# Side-chain changes in a nanobody designed against CutC

The target was the PF03932 family protein CutC from Bombilactobacillus.

Target sequence: MIKEVCVGDYRAALRALKHGANRLELNADLAQGGITPSIGVIQQTTQLAHQYNVPVIVMVRPRGGNFIYSNDEIEIMRLDAQKIAQVGADGIAIGILTSHRQIQTEQLLYVIKDLNIELVFHMAFDEISNQKLALQWLIEHNFQRILTHGGPLEQPLNIKHLQELIEQANNQIQILPGGGVTKKNVADIIRVLDVNQAHGTKIV

Starting nanobody, numbered sequentially rather than by an antibody scheme: DVQLQESGGGLVQAGGSLRLSCAASGSISSFINMGWWRQAPGKEREFVARIRNKDKSTLADSVKGRFTISIDSAENTLALQMNRLKPEDTAVYYCFAQLEIMYWGQGTQVTVSS

Backbone model:
Amino acid sequence: MIKEVCVGDYRAALRALKHGANRLELNADLAQGGITPSIGVIQQTTQLAHQYNVPVIVMVRPRGGNFIYSNDEIEIMRLDAQKIAQVGADGIAIGILTSHRQIQTEQLLYVIKDLNIELVFHMAFDEISNQKLALQWLIEHNFQRILTHGGPLEQPLNIKHLQELIEQANNQIQILPGGGVTKKNVADIIRVLDVNQAHGTKIV
Amino acid sequence: DVQLQESGGGLVQAGGSLRLSCAASGSISSFINMGWWRQAPGKEREFVARIRNKDKSTLADSVKGRFTISIDSAENTLALQMNRLKPEDTAVYYCFAQLEIMYWGQGTQVTVSS
Repeated sequence: MIKEVCVGDYRAALRALKHGANRLELNADLAQGGITPSIGVIQQTTQLAHQYNVPVIVMVRPRGGNFIYSNDEIEIMRLDAQKIAQVGADGIAIGILTSHRQIQTEQLLYVIKDLNIELVFHMAFDEISNQKLALQWLIEHNFQRILTHGGPLEQPLNIKHLQELIEQANNQIQILPGGGVTKKNVADIIRVLDVNQAHGTKIV
Repeated sequence: DVQLQESGGGLVQAGGSLRLSCAASGSISSFINMGWWRQAPGKEREFVARIRNKDKSTLADSVKGRFTISIDSAENTLALQMNRLKPEDTAVYYCFAQLEIMYWGQGTQVTVSS
């Protein structure tokens, strides 16, 4: 079982590692839903996590709020992603949408161009209207995982919809359940969905 | 489990070259993500190079243009070709492979004399 811990700074990462995290999603400012941390935090946390044999996925998100970005914001994301790869982080979490609730494919491809680390599409996926099309696009463009709650965060984890996504994925991309996953319920969620990984702030 | 074994380290004069190898237990083609980190005396480990899908590489800025990472499928090894070596490249070099978690080799010493 892979327990991915969502952490908001270096101290939270250290705590997660000591409590048995198997992967980190590294953010700043979890109050805003997670944004790109400073390069110093990324570098030091990656070095630390590797001492525990734990890979680090870094959030690439220039601000809180929606996932519809200006050209200047896209350039910030591209620069951040390049630096993340250059300091040896193991992957990024990213999501870019159109105003019509679809993946903004041109902008996303621009940001990840020649980026040879693990790619995760984050919970912006839950805002996508045609998720079947988006899932196929992510498979075709070598994304490793999709982080999803299966529905609105205000509701419990949507098991039925998550099962549908897992069936459609057909082991070509990993469906990572997140939102409301804790150390108390992770074993049941893993079993019901027949997956081997989950994501949460309190999963360890 | 996964075991990694580095070889090819040693003493070399500045400007020289070395080639490091990393052998894995089992087929190296089963690892999507492999690479090298290094640790100089009194410093933390730092990233050197990564290769994904056998041909997509990322190198740290400090070694770009001097180092090349590759998979040798015939020998079932990961390689790091190190050219124009500098005293600053002196370190223990660790091979890694990633599956669910990261696996590390024991390290091989590279010493670059001025």

All structures and binding effects described here were predicted by computation, not measured.

## 1. R50K+T58L+E100D

In the binder's CDR2, R50 formed a salt bridge with target D90, hydrogen-bonded to the backbone of G88 and A89, and lay against I117. Binder T58 touched target A85, and E100, in CDR3, touched target I2. The candidate was predicted to bind far more weakly than the starting design and had no reliable pose. Lysine keeps arginine's charge but may be unable to reproduce its hydrogen-bond network.

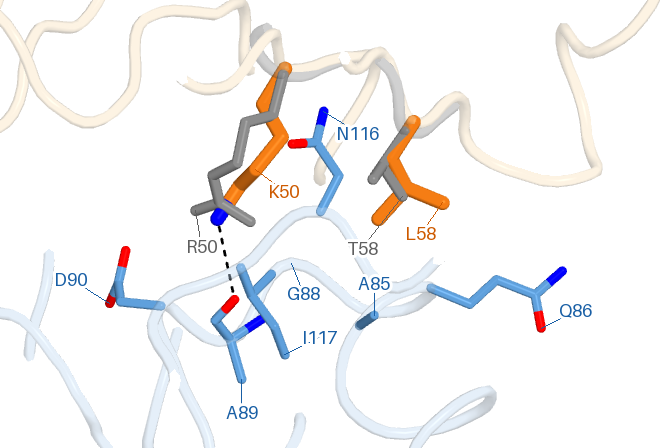
R50K and T58L near target A85, G88, A89 and D90, with old side chains gray, new ones orange and target residues blue. The close-ups each come from a single predicted structure, whose polar contacts are dashed; a bond that most other predictions lack is treated as absent in the text.

## 2. I101R

Binder I101, in CDR3, only grazed target N53. With arginine there, predicted binding was improved, and this candidate became the current lead. R101 merely brushed target N53 and P55, but binder Q98 gained packing and a backbone hydrogen bond with target D90. The benefit may have been indirect, through a small adjustment of the loop.

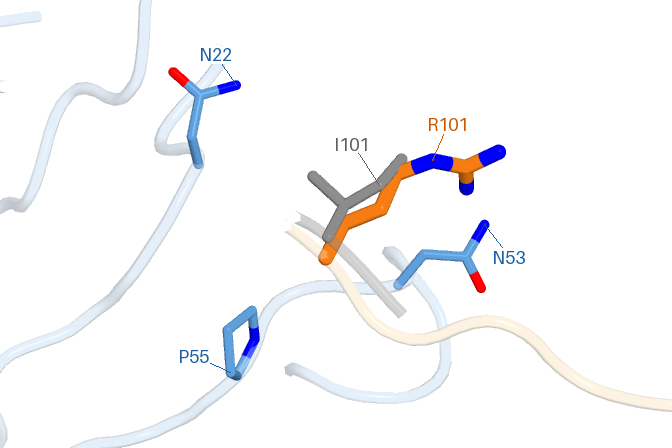
I101R beside target N22, N53 and P55.

## 3. R52K+K56N+E100L+M102S

Binder R52 lay along target N116, I117 and E118 and hydrogen-bonded to Q144. K56 touched target N116, and E100 touched I2. Binder M102 covered target H50, N53, P55 and D90, with a backbone-to-backbone hydrogen bond to N53. The candidate ranked far below the current lead, and its placement was uncertain. Serine would leave much of methionine's surface uncovered, one plausible cause among four changes.

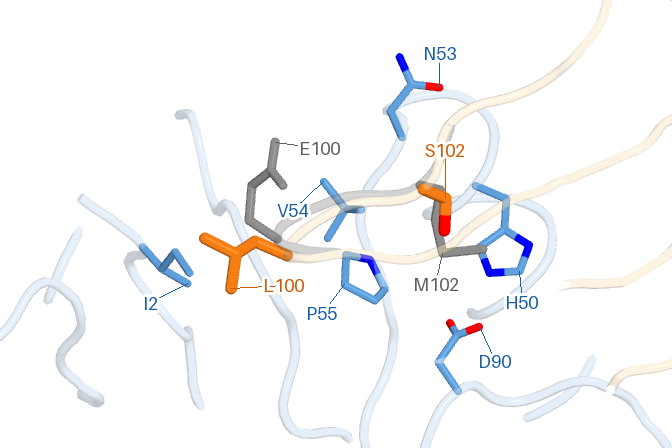
M102S and E100L, overlaid on the earlier pose, near target I2, H50, N53 and P55.

## 4. K56S+L59I+E100S

Binder K56 rested on target N116, L59 grazed Q86, and E100 contacted I2. The predicted effect was strongly negative, with no dependable binding mode. The two serines may have removed useful packing, though such modest contacts do not readily explain so large a loss.

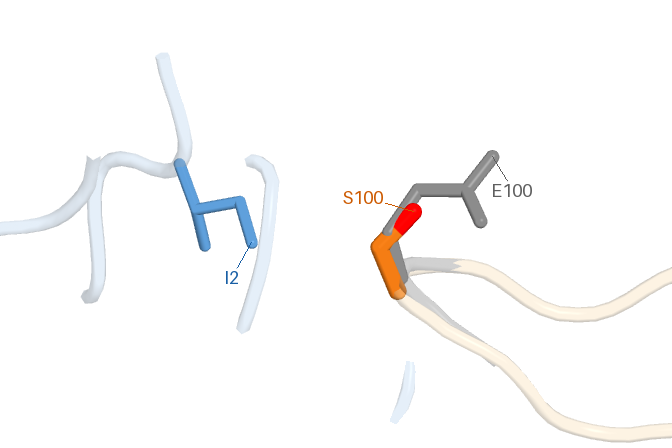
E100S beside target I2.

## 5. R52L+S57T+E100D+M102I

Binder R52 spanned target N116 to E118, and S57 made a backbone hydrogen bond to N116. In CDR3, E100 met target I2, and M102 covered the patch around N53. Predicted binding was greatly reduced.

L52 still touched target I117 and E118, T57 kept its bond, and D100 made a backbone bond with target M1. However, I102 touched only target P55, losing the bond to N53, and binder Q98 left target D90. Isoleucine branches next to the backbone and may have fitted poorly at 102.

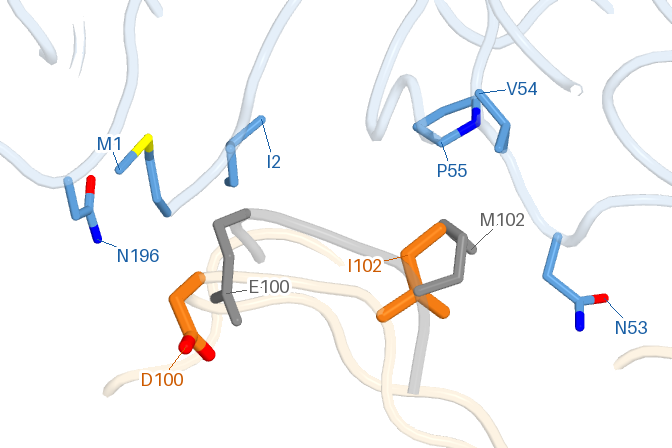
M102I and E100D near target M1, I2, N53 and P55, with the old binder overlaid on the new pose.

## 6. N33R+S57H+Q98R+E100I

Binder N33, in CDR1, lightly touched target E118. S57 was bonded to target N116, Q98 to the backbone of D90, and E100 lay against I2. This candidate ranked much lower and could not be placed with confidence. Although the arginines might have complemented the target's acidic residues, three enlarged side chains could have crowded the interface.

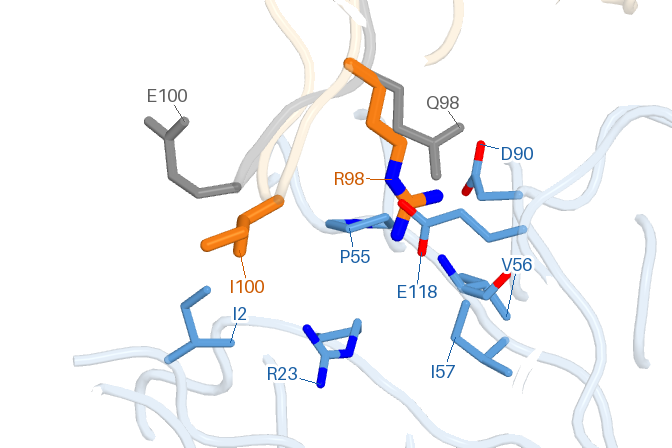
E100I and Q98R, overlaid on the earlier pose, near target I2, P55, D90 and E118.

## 7. S57T+L59H+E100S

Binder S57 was hydrogen-bonded to target N116, L59 skimmed Q86, and E100 touched I2. The candidate was predicted to bind much more weakly. T57 and S100 preserved the old contacts, and H59 added a backbone bond to target Q86. Elsewhere, binder Q98 moved from target D90 to P55, and binder R52 lost its packing on N116. These small shifts did not clearly account for the result.

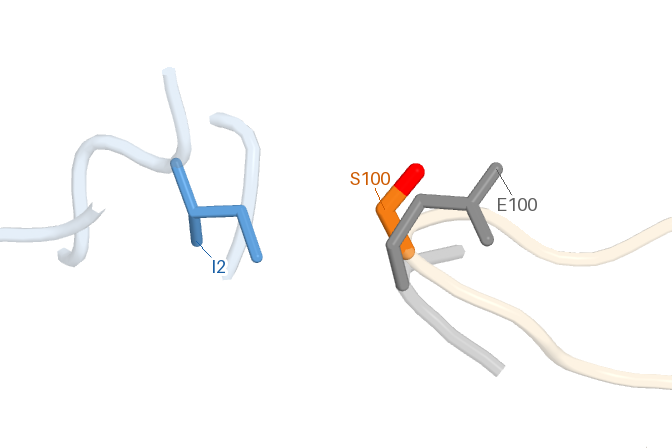
E100S next to target I2.

## 8. R52Y+S57T+E100L

Binder R52 and S57 both engaged the target loop around N116, while E100 contacted target I2. Predicted binding was sharply reduced, and no credible pose emerged. A rigid tyrosine ring may not fit where arginine lay, or leucine may not suit position 100; the two possibilities were not separated.

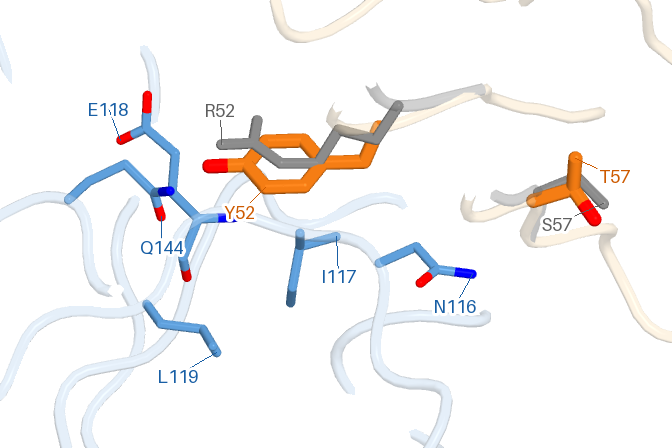
R52Y and S57T, overlaid on the earlier pose, near target N116, I117, E118 and Q144.

## 9. R52E+T58E+L59R

All three changes fell in CDR2, where R52 contacted target N116 to E118 and Q144, T58 touched A85, and L59 grazed Q86. The predicted effect was large and negative, leaving the pose unresolved. Glutamate at 52 would face target E118, so charge repulsion was a likely contributor.

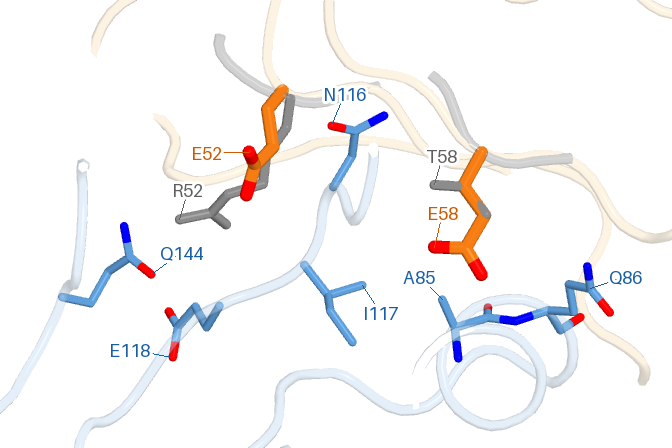
R52E and T58E, overlaid on the earlier pose, near target A85, N116 and E118.

## 10. M102L

Binder M102 contacted target H50, N53, P55 and D90. With leucine as the only change, the candidate ranked lower than the current lead. L102 kept the backbone bond to target N53 and added contact with V54, but no longer reached D90, and binder Q98 lost its hold on D90 too. Leucine's shorter reach may have been the cost in this background.

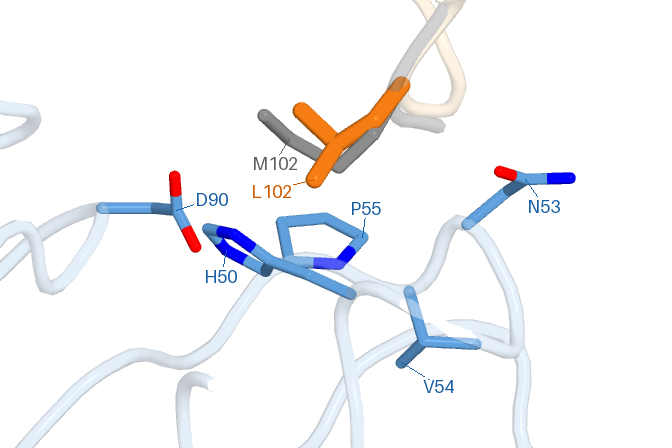
M102L among target H50, N53, V54, P55 and D90.

## 11. I32K+R52L+E100D

Binder I32, in CDR1, had no persistent target contact. R52 lay along target N116 to E118 and bonded to Q144, and E100 touched I2. The candidate was predicted to bind more tightly and became the current lead, retaining I101R.

K32 also lacked a lasting contact, L52 rested on target N116 and I117, and D100 grazed I2 and N22. Binder T58 gained a hydrogen bond to the target N116 backbone, M102 gained V54, and Q98 exchanged D90 for P55. Nonpolar packing evidently could suffice at 52, although no single change could be credited. Because R52L and E100D were also in candidate 5, suspicion there fell further on M102I.

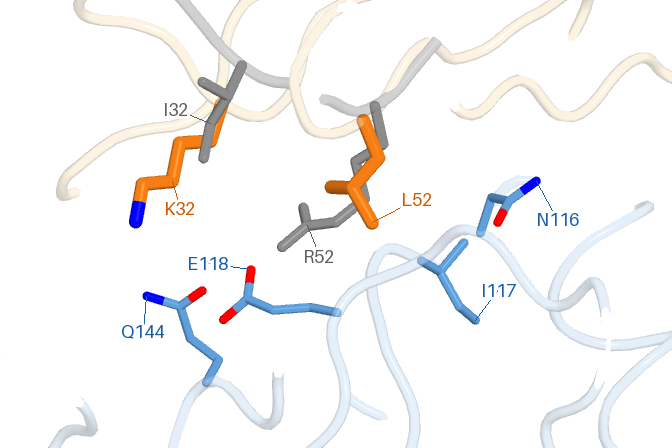
R52L and I32K with target N116, I117, E118 and Q144.

## 12. S29L+S57T+M102L

Binder S29, in CDR1, made no regular contact, S57 bonded to target N116, and M102 covered H50, N53, V54, P55 and D90. Predicted binding was essentially unchanged, and the current lead was kept. L29 stayed clear of the target, T57 retained the bond, and L102 preserved every contact except D90. Leucine's earlier penalty may have depended on binder Q98 leaving target D90, which had already happened here.

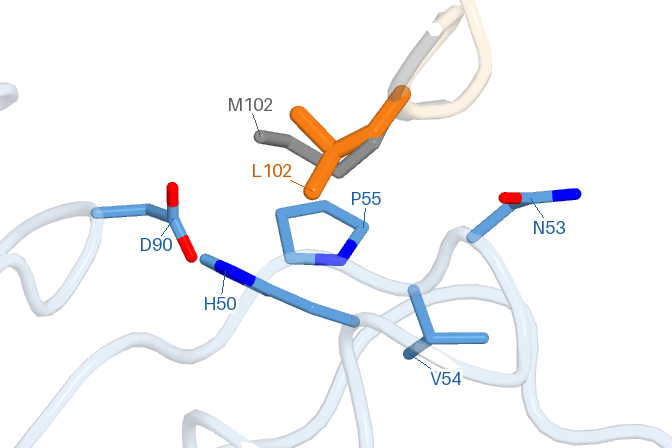
M102L against target H50, N53, V54, P55 and D90.

## 13. R50T+T58S+Q98K

Binder R50 held target G88, A89, D90 and I117, and T58 bonded to the N116 backbone. Q98 touched target P55 and hydrogen-bonded to E118. The candidate ranked far lower, without a trustworthy pose. Threonine is short and uncharged, so loss of the R50 network was a likely cause.

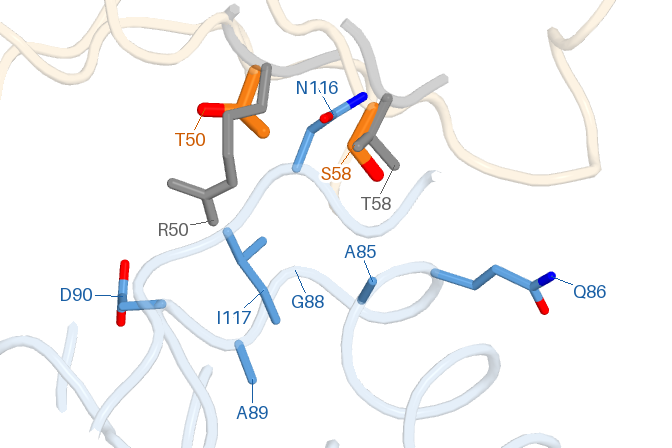
R50T and T58S near target A85, G88, A89, D90 and N116.

## 14. N33S+S57T+T58V+M102L

Binder N33 brushed target D90 and E118, S57 and T58 both bonded to N116, and M102 covered the N53 patch. The predicted effect was positive, and all four changes entered the current lead.

S33 made no stable contact, and T57 and L102 kept their backbone bonds. V58 traded a hydrogen bond for packing on target A85 and N116. Binder K32 now formed a salt bridge with target E118, despite the like charge of target R145 nearby, and D100 settled on I2. Since S57T+M102L had appeared in a neutral candidate, the gain probably involved N33S or T58V. The smaller serine may have let K32 approach E118.

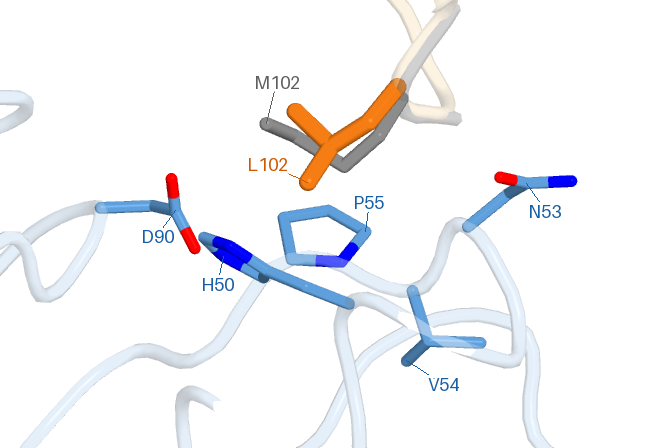
M102L beside target H50, N53, V54, P55 and D90.

## 15. I28V+Q98K+R101V+L102I

Binder I28, in CDR1, had no consistent contact. Q98 bonded to target E118, R101 rested on N53, and L102 touched H50, N53 and P55. The candidate was predicted to bind far more weakly.

V28 remained unengaged, V101 only grazed the target, and I102 kept leucine's contacts. K98 formed a salt bridge with target E118, but those from binder K32 to E118 and R50 to D90 disappeared. The added positive charge may have competed with both, gaining one ion pair at the price of two.

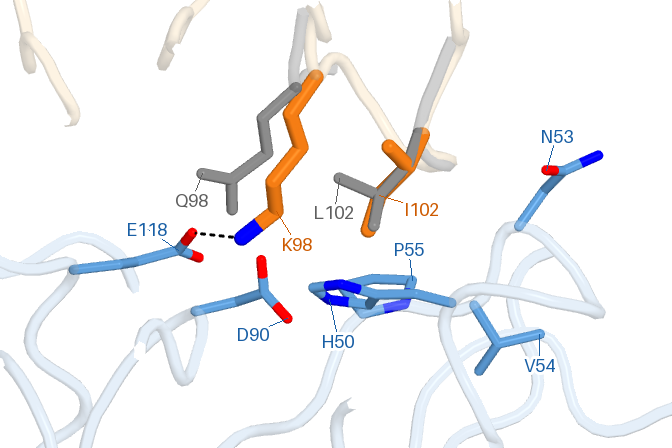
L102I and Q98K near target H50, N53, P55, D90 and E118.

## 16. R50Y+R101P+L102I

Binder R50 was anchored to target G88, A89 and D90, while R101 and L102 both lay against target N53. Predicted binding was heavily reduced, and no convincing pose was found. Tyrosine cannot form the salt bridge, and proline could distort the backbone beside the bond from 102 to N53.

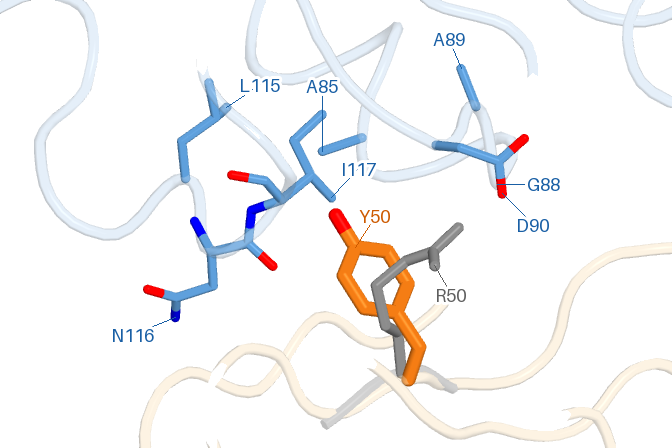
R50Y, overlaid on the earlier pose, near target G88, A89, D90 and I117.

## 17. K32L+V58T+L102I

Binder K32 paired with target E118, V58 touched A85 and N116, and L102 contacted H50, N53 and P55. The candidate ranked far below the current lead. L32 touched target E118 without a salt bridge, T58 regained its bond to N116, and I102 retained leucine's contacts. Binder F47 lost target Q86, and D100 lost I2. The missing ion pair probably mattered, but isoleucine at 102 was again present in a large decline.

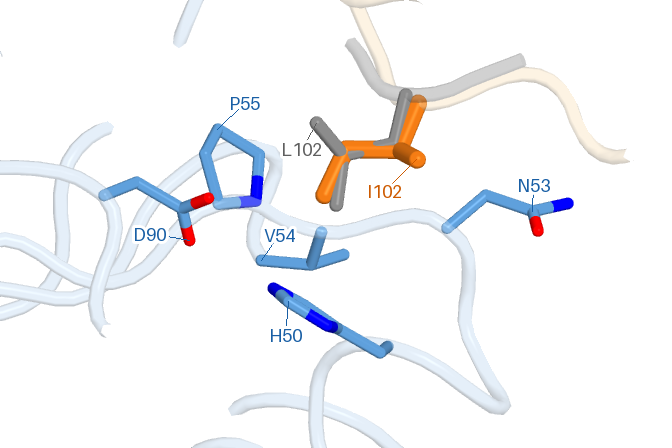
L102I among target H50, N53, V54, P55 and D90.

## 18. R50Y

Only binder R50 was changed, the residue linking target G88, A89, D90 and I117. The predicted effect was strongly negative, and the binder had no well-defined pose. This change alone could therefore have accounted for candidate 16. A neutral ring presumably cannot replace a guanidinium group that serves both a carboxylate and backbone carbonyls.

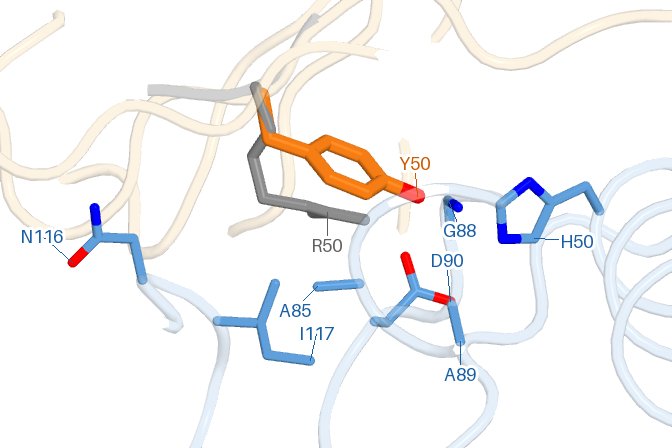
R50Y, overlaid on the earlier pose, beside target A85, G88, A89, D90 and I117.

## What the predictions favor

Candidate 14 was the best design, carrying I32K+N33S+R52L+S57T+T58V+E100D+I101R+M102L. It ranked far above the start, with a confidently modelled interface.

Final sequence: DVQLQESGGGLVQAGGSLRLSCAASGSISSFKSMGWWRQAPGKEREFVARILNKDKTVLADSVKGRFTISIDSAENTLALQMNRLKPEDTAVYYCFAQLDRLYWGQGTQVTVSS

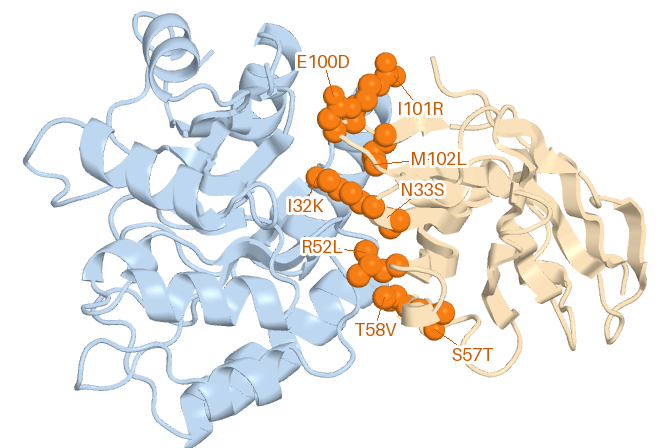
The final complex, with the target pale blue, the binder pale orange and side chains that differ from the start as orange spheres.

The predictions most clearly favored arginine at binder position 50, facing target G88, A89 and D90. Every candidate that replaced it lost its pose, even with lysine. Target E118 was best served by binder K32 and a neutral, hydrogen-bonding Q98.

Along the target's N116 loop, the preferred CDR2 offered aliphatic packing from L52 and V58, contact from K56, and serine or threonine at 57 with its backbone bond. In CDR3, the predictions favored R101, an acidic residue at 100 beside target I2, and methionine or, in the later backgrounds, leucine at 102, backbone-bonded to target N53. The binder's framework, never varied, supplied aromatic packing through W37, F47 and W104 around target H50 and G88, and a backbone bond from R45 to target Q47.

Besides replacing R50, the changes to avoid were isoleucine or serine at 102, a positive charge at 98, glutamate or tyrosine at 52, and loss of the acid at 100. Each appeared only in candidates with much weaker predicted binding, but always alongside other changes, so these warnings are less certain.